# Reading a minibinder's interface, one design at a time

Let's begin on the surface that the binder covers. It has two parts: a stretch of loop carrying lysines, acidic residues and a tryptophan, and beside it a helix where more acidic side chains border hydrophobic ones. It belongs to our target, a Mu-like prophage FluMu N-terminal domain-containing protein from Oceanospirillaceae.

Here is the target: MSKATIIVICAAGTGYRRAGEVFQQGRNEFPADHFNEAQLEQLRSDRRTELLEGEAVKDSEAQGAVDAKRLAELVAHIGQLDKKDAALWKEDGSPKANAYPKGTTAEERDAAWEAFTDELDKA

And here is our starting minibinder, 91 residues long: EPPERAVRDRILELLRRIRKIAREEGLTEEDIREPVERFMRDLAEAMRELARDPSEETVPRLFSENMLNFMRAMRMVKKIVRRKRRERNNQ

Predicted starting complex, target first:
């Protein structure tokens, strides 16, 4: 199982070099022992990078993993809905709220629908 | 009802929804020409498929496929709406 992870959020463009690493814009994941203490201090003090460690990484990974796994489950759910059953679908083609599993929030529904239609758009 | 008419009427209703929703968002027919043309090509293909295989199972299958095609068209329309809103907000 993977050990603790460090997350570096890079606000600079992809290719930004700092602390001995080349970052992509956005989220970059590294093993906890990837950077030495001097490098970590560089990342902490650089306003173009935000360092997530410890509990913040766990919260981010748990939220991201739950969101990603949950999102994938909801997208699959939408794909399984009976497209002939008019009672499940709004006028614009999106599923009605009651077509989702109980406990699905409006934010989850919006994210799942966006992801589902992004895949249809690519096909 | 003849199955050919049922399929055609369903697709025309979905097309009407595309145009209605687009008009409500302030889009012109030119703005939505591409998604509408793609959807109409799907209509033509569906009618050819029904002619080749008029079995009892074909109509329900085509309804499902038409709904997926409608969802694609609506996604394209919503992207156009978002682009137009950004352009107005930037002026």
């Amino acid at each position: 199982m993977s050990k603790a992870t460090i997350i570096v959020i890079c606000a600079a463009g992809t290719g930004y070099r700092r602390a001995g690493e080349v970052f992509q814009q956005g989220r970059n994941e590294f093993p906890a022992d990837h950077f030495n203490e001097a490098q970590l201090e560089q990342l902490r003090s650089d306003r173009r990078t935000e360092l997530l460690e410890g509990e913040a990484v766990k919260d981010s990974e748990a939220q991201g993993a739950v969101d990603a796994k949950r999102l994938a489950e909801l997208v699959a759910h939408i794909g399984q809905l009976d497209k002939k059953d008019a009672a499940l679908w709004k006028e614009d083609g999106s599923p009605k709220a009651n077509a989702y599993p109980k406990g699905t929030t409006a934010e989850e529904r919006d994210a799942a629908w966006e992801a589902f239609t992004d895949e249809l758009d690519k096909a | 009802e003849p199955p050919e008419r049922a399929v055609r009427d369903r697709i025309l209703e979905l097309l009407r929804r595309i145009r209605k929703i687009a008009r409500e968002e302030g889009l012109t027919e030119e703005d939505i020409r591409e998604p509408v043309e793609r959807f109409m090509r799907d209509l033509a293909e569906a009618m050819r498929e029904l002619a080749r295989d008029p079995s009892e199972e074909t109509v329900p299958r085509l309804f499902s496929e038409n709904m997926l095609n409608f969802m694609r068209a609506m996604r394209m329309v919503k992207k156009i709406v978002r682009r137009k809103r950004r352009e107005r907000n930037n002026q």

The binder lays its third helix across this surface, while its first helix reaches the loop. Every structure and binding outcome here comes from computation, and nothing has been measured. We compare each design with the best so far, which I'll call the reference.

## 1. Position 21

We start in helix 1 with I to K at position 21, which is predicted to underperform the reference by a wide margin. The isoleucine rests against the target's E91 and D92. Lysine might seem a natural partner for those acids, yet this design has no reliable placement on the target. Perhaps the spot needs a branched, nonpolar shape more than a charge. We keep isoleucine.

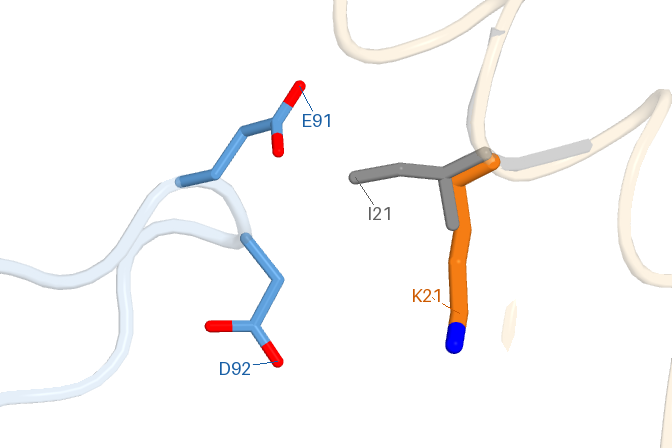
I to K at position 21, overlaid on the reference pose near target E91 and D92, with the old side chain gray, the new one orange and target residues blue. The close-ups each come from a single predicted structure, whose polar contacts are dashed; the discussion ignores those that don't recur across predictions.

## 2. Position 72

Applied to helix 3, R to V at position 72 is predicted to benefit binding. The arginine lies against the target's L120 and hydrogen-bonds to its backbone. Valine gives up the bond but keeps the contact, and the binder's L68 now meets L120 too. That added hydrophobic packing may explain the gain. This becomes our reference.

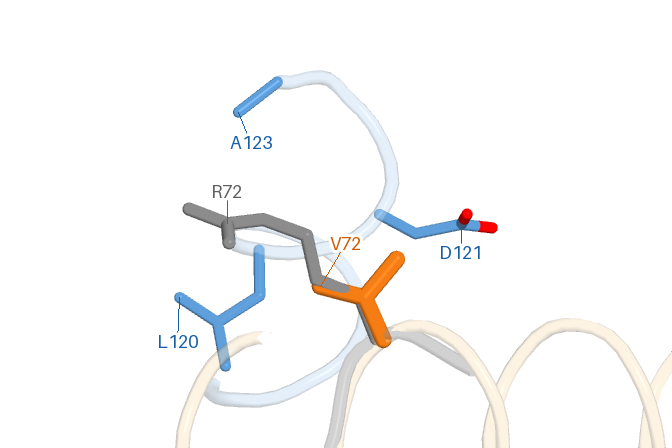
R to V at position 72, with target L120, D121 and A123.

## 3. Position 78

Further along helix 3, K to R at position 78 appears roughly neutral in the prediction. The lysine forms a salt bridge with the target's D92. Arginine instead pairs with target E114 and hydrogen-bonds to T117, while the binder's V72 picks up target D121. It looks like an even trade, and we keep lysine.

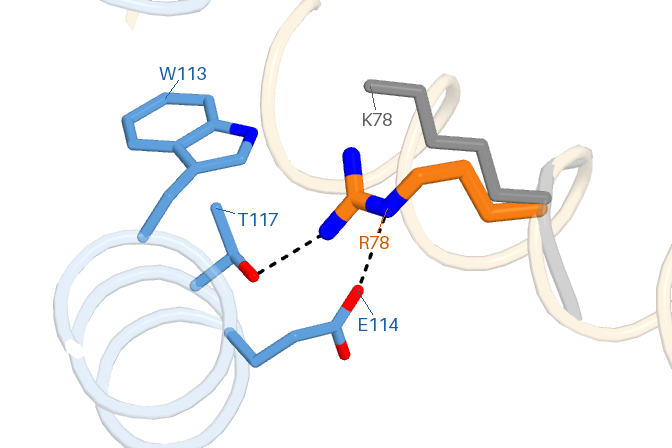
K to R at position 78, with the old binder overlaid on the new pose near target W113, E114 and T117.

## 4. Positions 38 and 75

Introduced together, R to D at position 38 and R to L at position 75 produce a large predicted loss in binding. The binder's R38, in helix 2, only grazes target D121, whereas its R75, in helix 3, makes salt bridges to target E114 and D118. With both replaced, no convincing complex emerges. I suspect the lost bridges, but we can't separate the substitutions, and we keep neither.

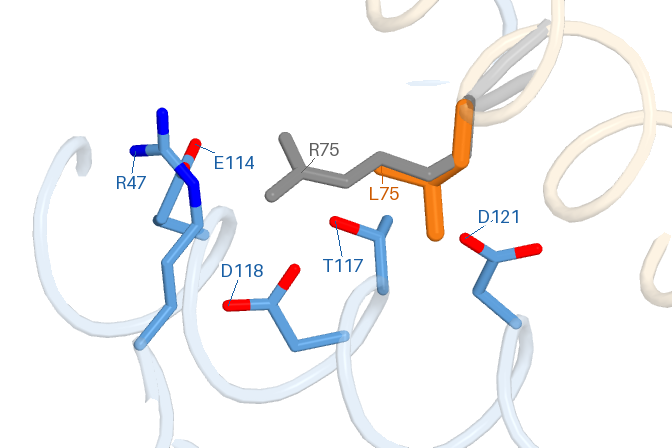
R to L at position 75, overlaid on the reference pose near target R47, E114, T117, D118 and D121.

## 5. Position 68

Against the reference, L to Y at position 68 is predicted to leave a much poorer binder. This helix 3 leucine touches both K83 and L120 on the target, and tyrosine retains only L120. The larger ring may fit badly between the target's loop and helix, so leucine stays.

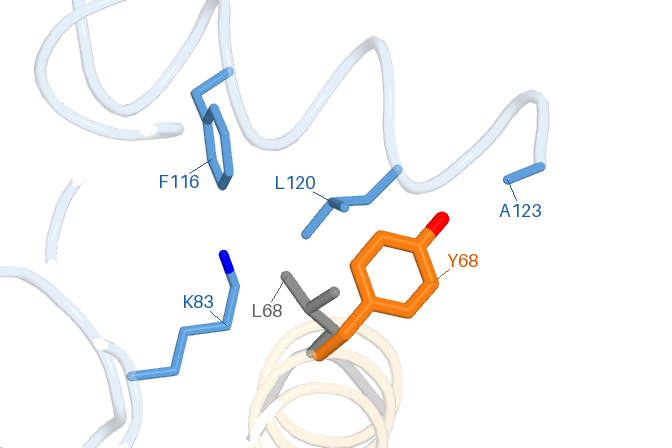
L to Y at position 68, with target K83, F116, L120 and A123.

## 6. Positions 20 and 63

Now take K to Y at position 20 with F to Q at position 63: the pair is computed to fall far below the reference. In helix 1, the binder's K20 pairs with target E91, and in helix 3 its F63 leans on target K84. We remove a charge from one spot and a nonpolar face from the other, and the binder's placement becomes uncertain. Either could be responsible, and the reference stands.

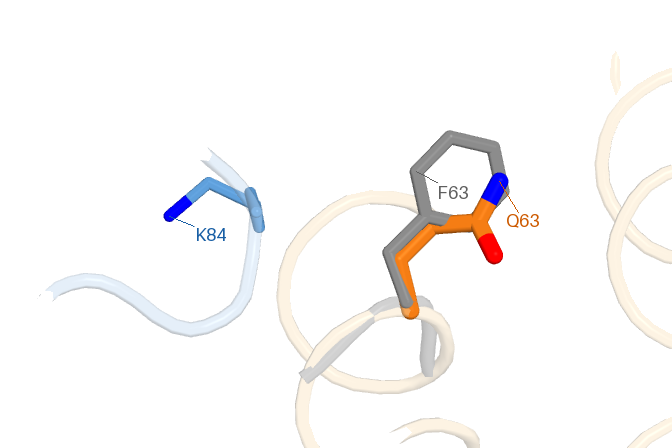
F to Q at position 63, overlaid on the reference pose near target K84.

## 7. Positions 70 and 71

In the middle of helix 3, F to Q at position 70 and M to E at position 71 are predicted to be highly detrimental. The phenylalanine covers the target's D92 and G93, and the methionine nestles among its W89, W113 and L120. The new design yields no trustworthy complex. Burying polar groups, especially a charged glutamate, is a plausible cost, though we only see the combined effect. We keep neither.

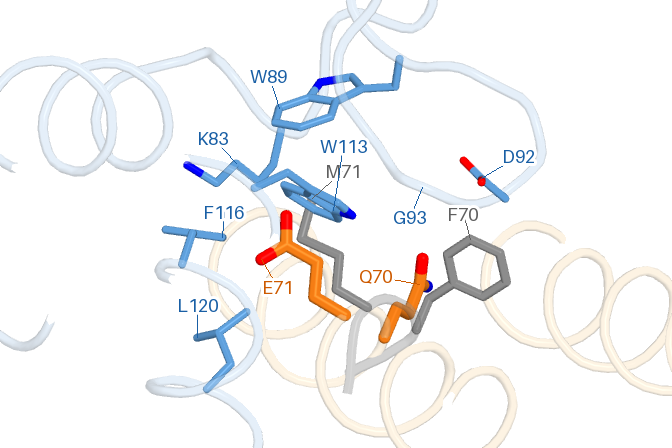
F to Q at position 70 and M to E at position 71, overlaid on the reference pose near target W89, D92, G93, W113 and L120.

## 8. Position 21

Back in helix 1, I to R at position 21 appears to compromise modelled binding severely. As with lysine, no dependable arrangement replaces the one in which isoleucine meets target E91 and D92. Two positive side chains now fare alike, which suggests that nearby acids don't make this a place for a salt bridge. Isoleucine stays.

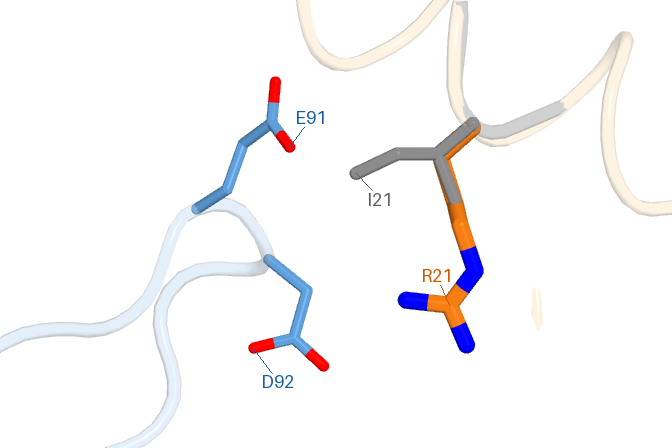
I to R at position 21, overlaid on the reference pose near target E91 and D92.

## 9. Positions 64 and 82

Introduced into helix 3, S to Y at position 64 and R to G at position 82 produce a steep loss in predicted binding. The small serine just brushes target K83 and K84, and the arginine forms a salt bridge with target E114. Tyrosine may crowd the loop, while glycine removes a charge and may loosen the helix. The resulting complex is too uncertain to tell us which matters, and both are dropped.

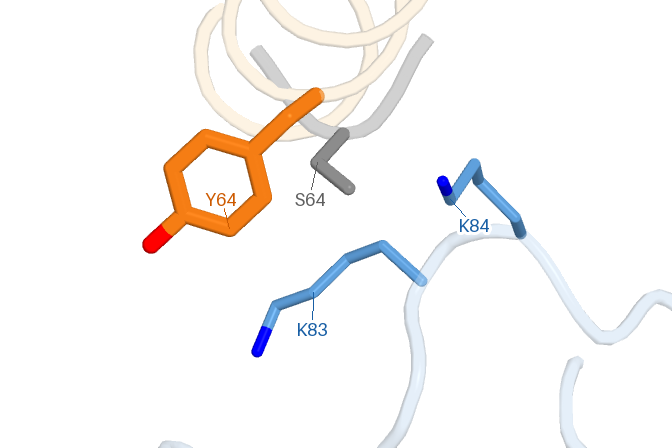
S to Y at position 64, with target K83 and K84.

## 10. Positions 75 and 78

On the same helix, R to E at position 75 with K to R at position 78 is expected to leave a far weaker binder. In the reference, R75 pairs with target E114 and D118, and K78 with target D92; here the binder finds no clear seat. Since arginine at 78 is about neutral alone, suspicion falls on the glutamate, which would face acids that repel it. The reference is unchanged.

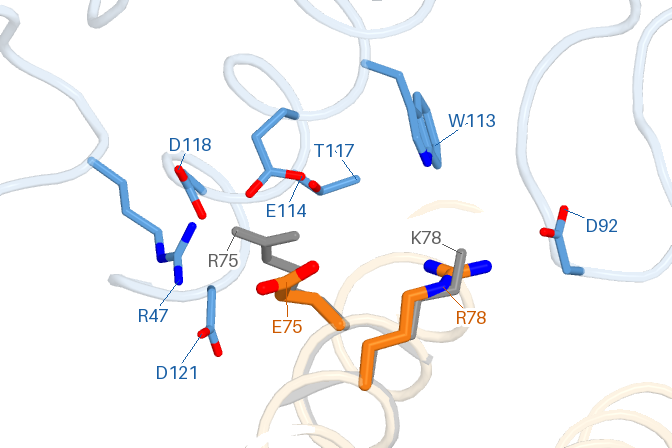
R to E at position 75 and K to R at position 78, overlaid on the reference pose near target D92, E114, T117, D118 and D121.

## 11. Positions 60 and 72

Next, P to D at position 60 with V to R at position 72 is predicted to outperform the reference. Early in helix 3, the proline simply touches target K84, whereas aspartate makes a salt bridge to it. Arginine restores the hydrogen bond to the backbone of target L120, and the binder's L68 loses its packing there.

Notice that this design differs from the start only at position 60, yet ranks above a design that already beats the start. That supports the aspartate, probably through its new charge pair. Both substitutions enter the reference.

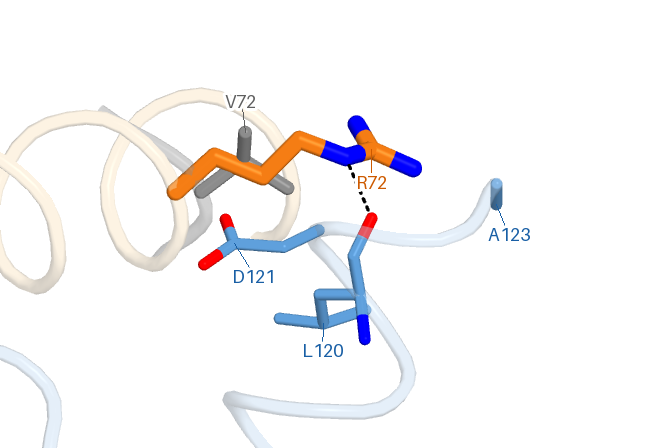
V to R at position 72, with target L120, D121 and A123.

## 12. Positions 67 and 78

Applied to helix 3, M to Y at position 67 and K to M at position 78 are predicted to be detrimental. Tyrosine keeps its predecessor's contacts with target K83, W89 and G93, and the binder's R10 gains a hydrogen bond to the K83 backbone. But methionine at 78 loses the salt bridge to target D92, and the binder's R82 loses its own to target E114. Those losses may outweigh the gain, although the tyrosine could share the blame. We keep neither.

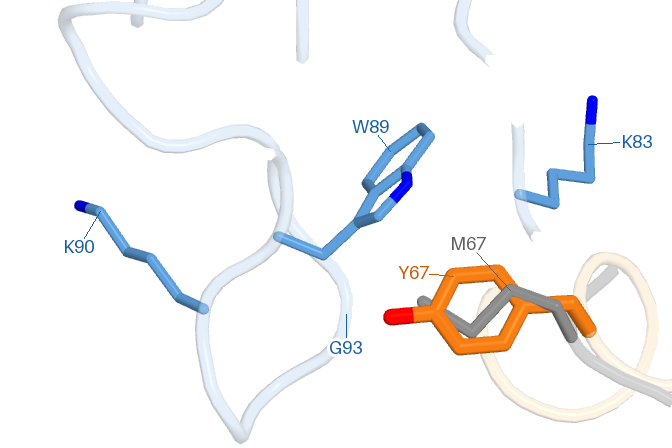
M to Y at position 67, with target K83, W89, K90 and G93.

## 13. Positions 67 and 71

One helical turn apart, M to L at position 67 and M to V at position 71 appear to weaken computed binding greatly. Leucine keeps target K83 and W89 but loses G93. Valine keeps target W113 and L120 but trades W89 for G93. Elsewhere, the binder's L68 gains target L120 and its F70 gains target E91, while its R82 loses the bridge to E114. Plenty of contact remains, so I infer that long, flexible methionines fit here better than this branched pair. Both methionines stay.

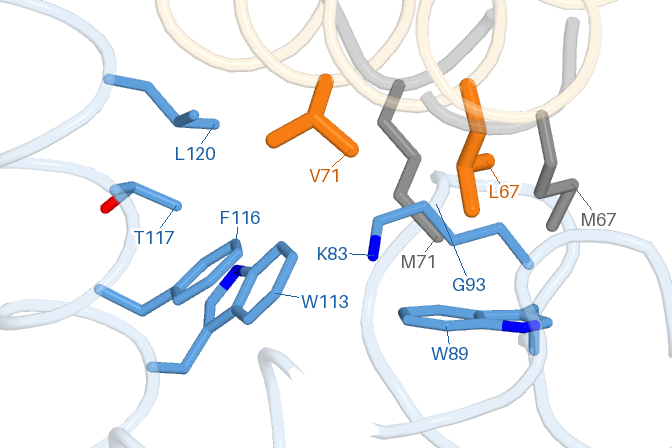
M to L at position 67 and M to V at position 71, with target K83, W89, G93, W113 and L120.

## 14. Positions 43 and 63

Introduced into the reference, L to G at position 43 and F to L at position 63 produce a predicted gain in binding. Position 43, in helix 2, has no consistent contact with the target before or after. At 63, leucine sits against target K84 as phenylalanine does, and the side chain remains nonpolar. The contacts don't explain the gain, and neither substitution can claim it alone. We carry both forward.

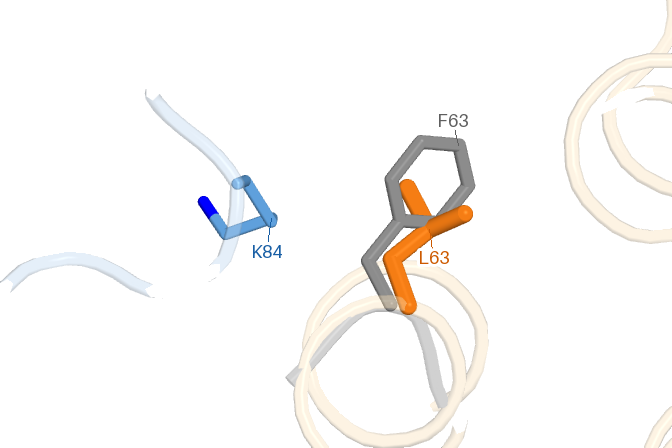
F to L at position 63, with the old binder overlaid on the new pose near target K84.

## 15. Positions 20 and 70

Against this reference, K to R at position 20 with F to Q at position 70 is predicted to leave a much poorer binder. No reliable complex is found. Arginine preserves the charge that pairs with target E91, but glutamine removes the ring lying over target D92 and G93. Glutamine at 70 also appears in design 7, making it the likelier culprit, though it is never tested alone. We keep neither.

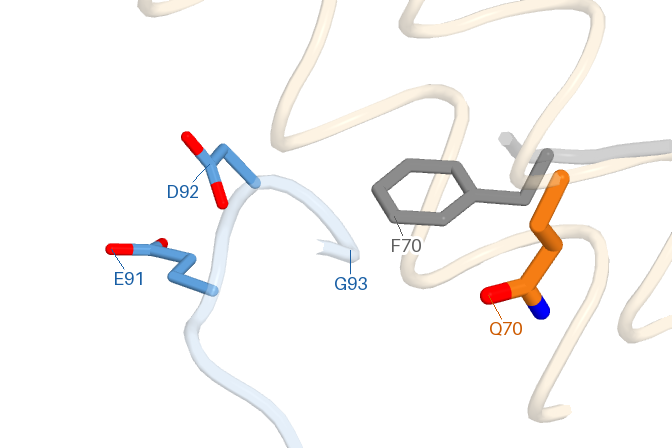
F to Q at position 70, overlaid on the reference pose near target E91, D92 and G93.

## 16. Positions 21 and 68

Now consider I to R at position 21 with L to W at position 68, which is computed to underperform the reference badly. The isoleucine meets target E91 and D92, while the leucine only skims target K83, F116 and L120. After the change, we can't place the binder with confidence. Arginine at 21 does this by itself in design 8, so we learn little about the tryptophan. The reference stands.

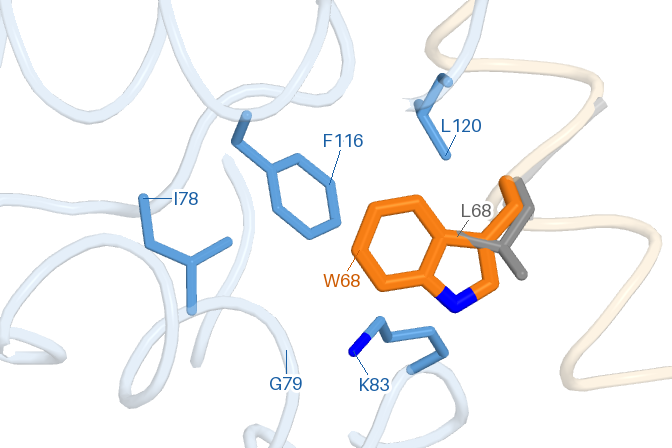
L to W at position 68, overlaid on the reference pose near target I78, G79, K83, F116 and L120.

## What this surface asks of a binder

The best of the series is design 14: EPPERAVRDRILELLRRIRKIAREEGLTEEDIREPVERFMRDGAEAMRELARDPSEETVDRLLSENMLNFMRAMRMVKKIVRRKRRERNNQ

It ranks far above the start, with a confidently predicted interface. It differs by L to G at position 43, P to D at position 60 and F to L at position 63, since position 72 has returned to arginine.

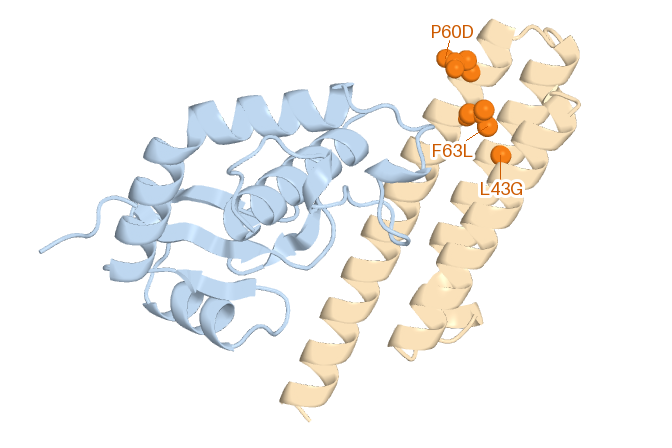
The whole final complex, with the target pale blue, the binder pale orange and the side chains that differ from the start as orange spheres.

So what do the predictions favor? At the center, they favor a nonpolar face on helix 3: flexible methionines at 67 and 71 around the target's W89, with M71 also reaching W113 and L120, and phenylalanine at 70 over target D92 and G93. Isoleucine at 21 and leucine at 63 extend that face along the target's loop.

Around it, they favor complementary charges. Aspartate at 60 meets target K84, lysines at 20 and 78 meet target E91 and D92, and the binder's R75, K79 and R82 face the acidic helix. There is some latitude, as position 78 accepts arginine and position 72 takes valine or arginine.

The clearest things to avoid are a positive charge at 21 and a bulky tyrosine at 68. With less certainty, because those substitutions come in pairs, the predictions also argue against polar residues at 70 and 71, branched replacements for both methionines, and removing or reversing the charge at 75.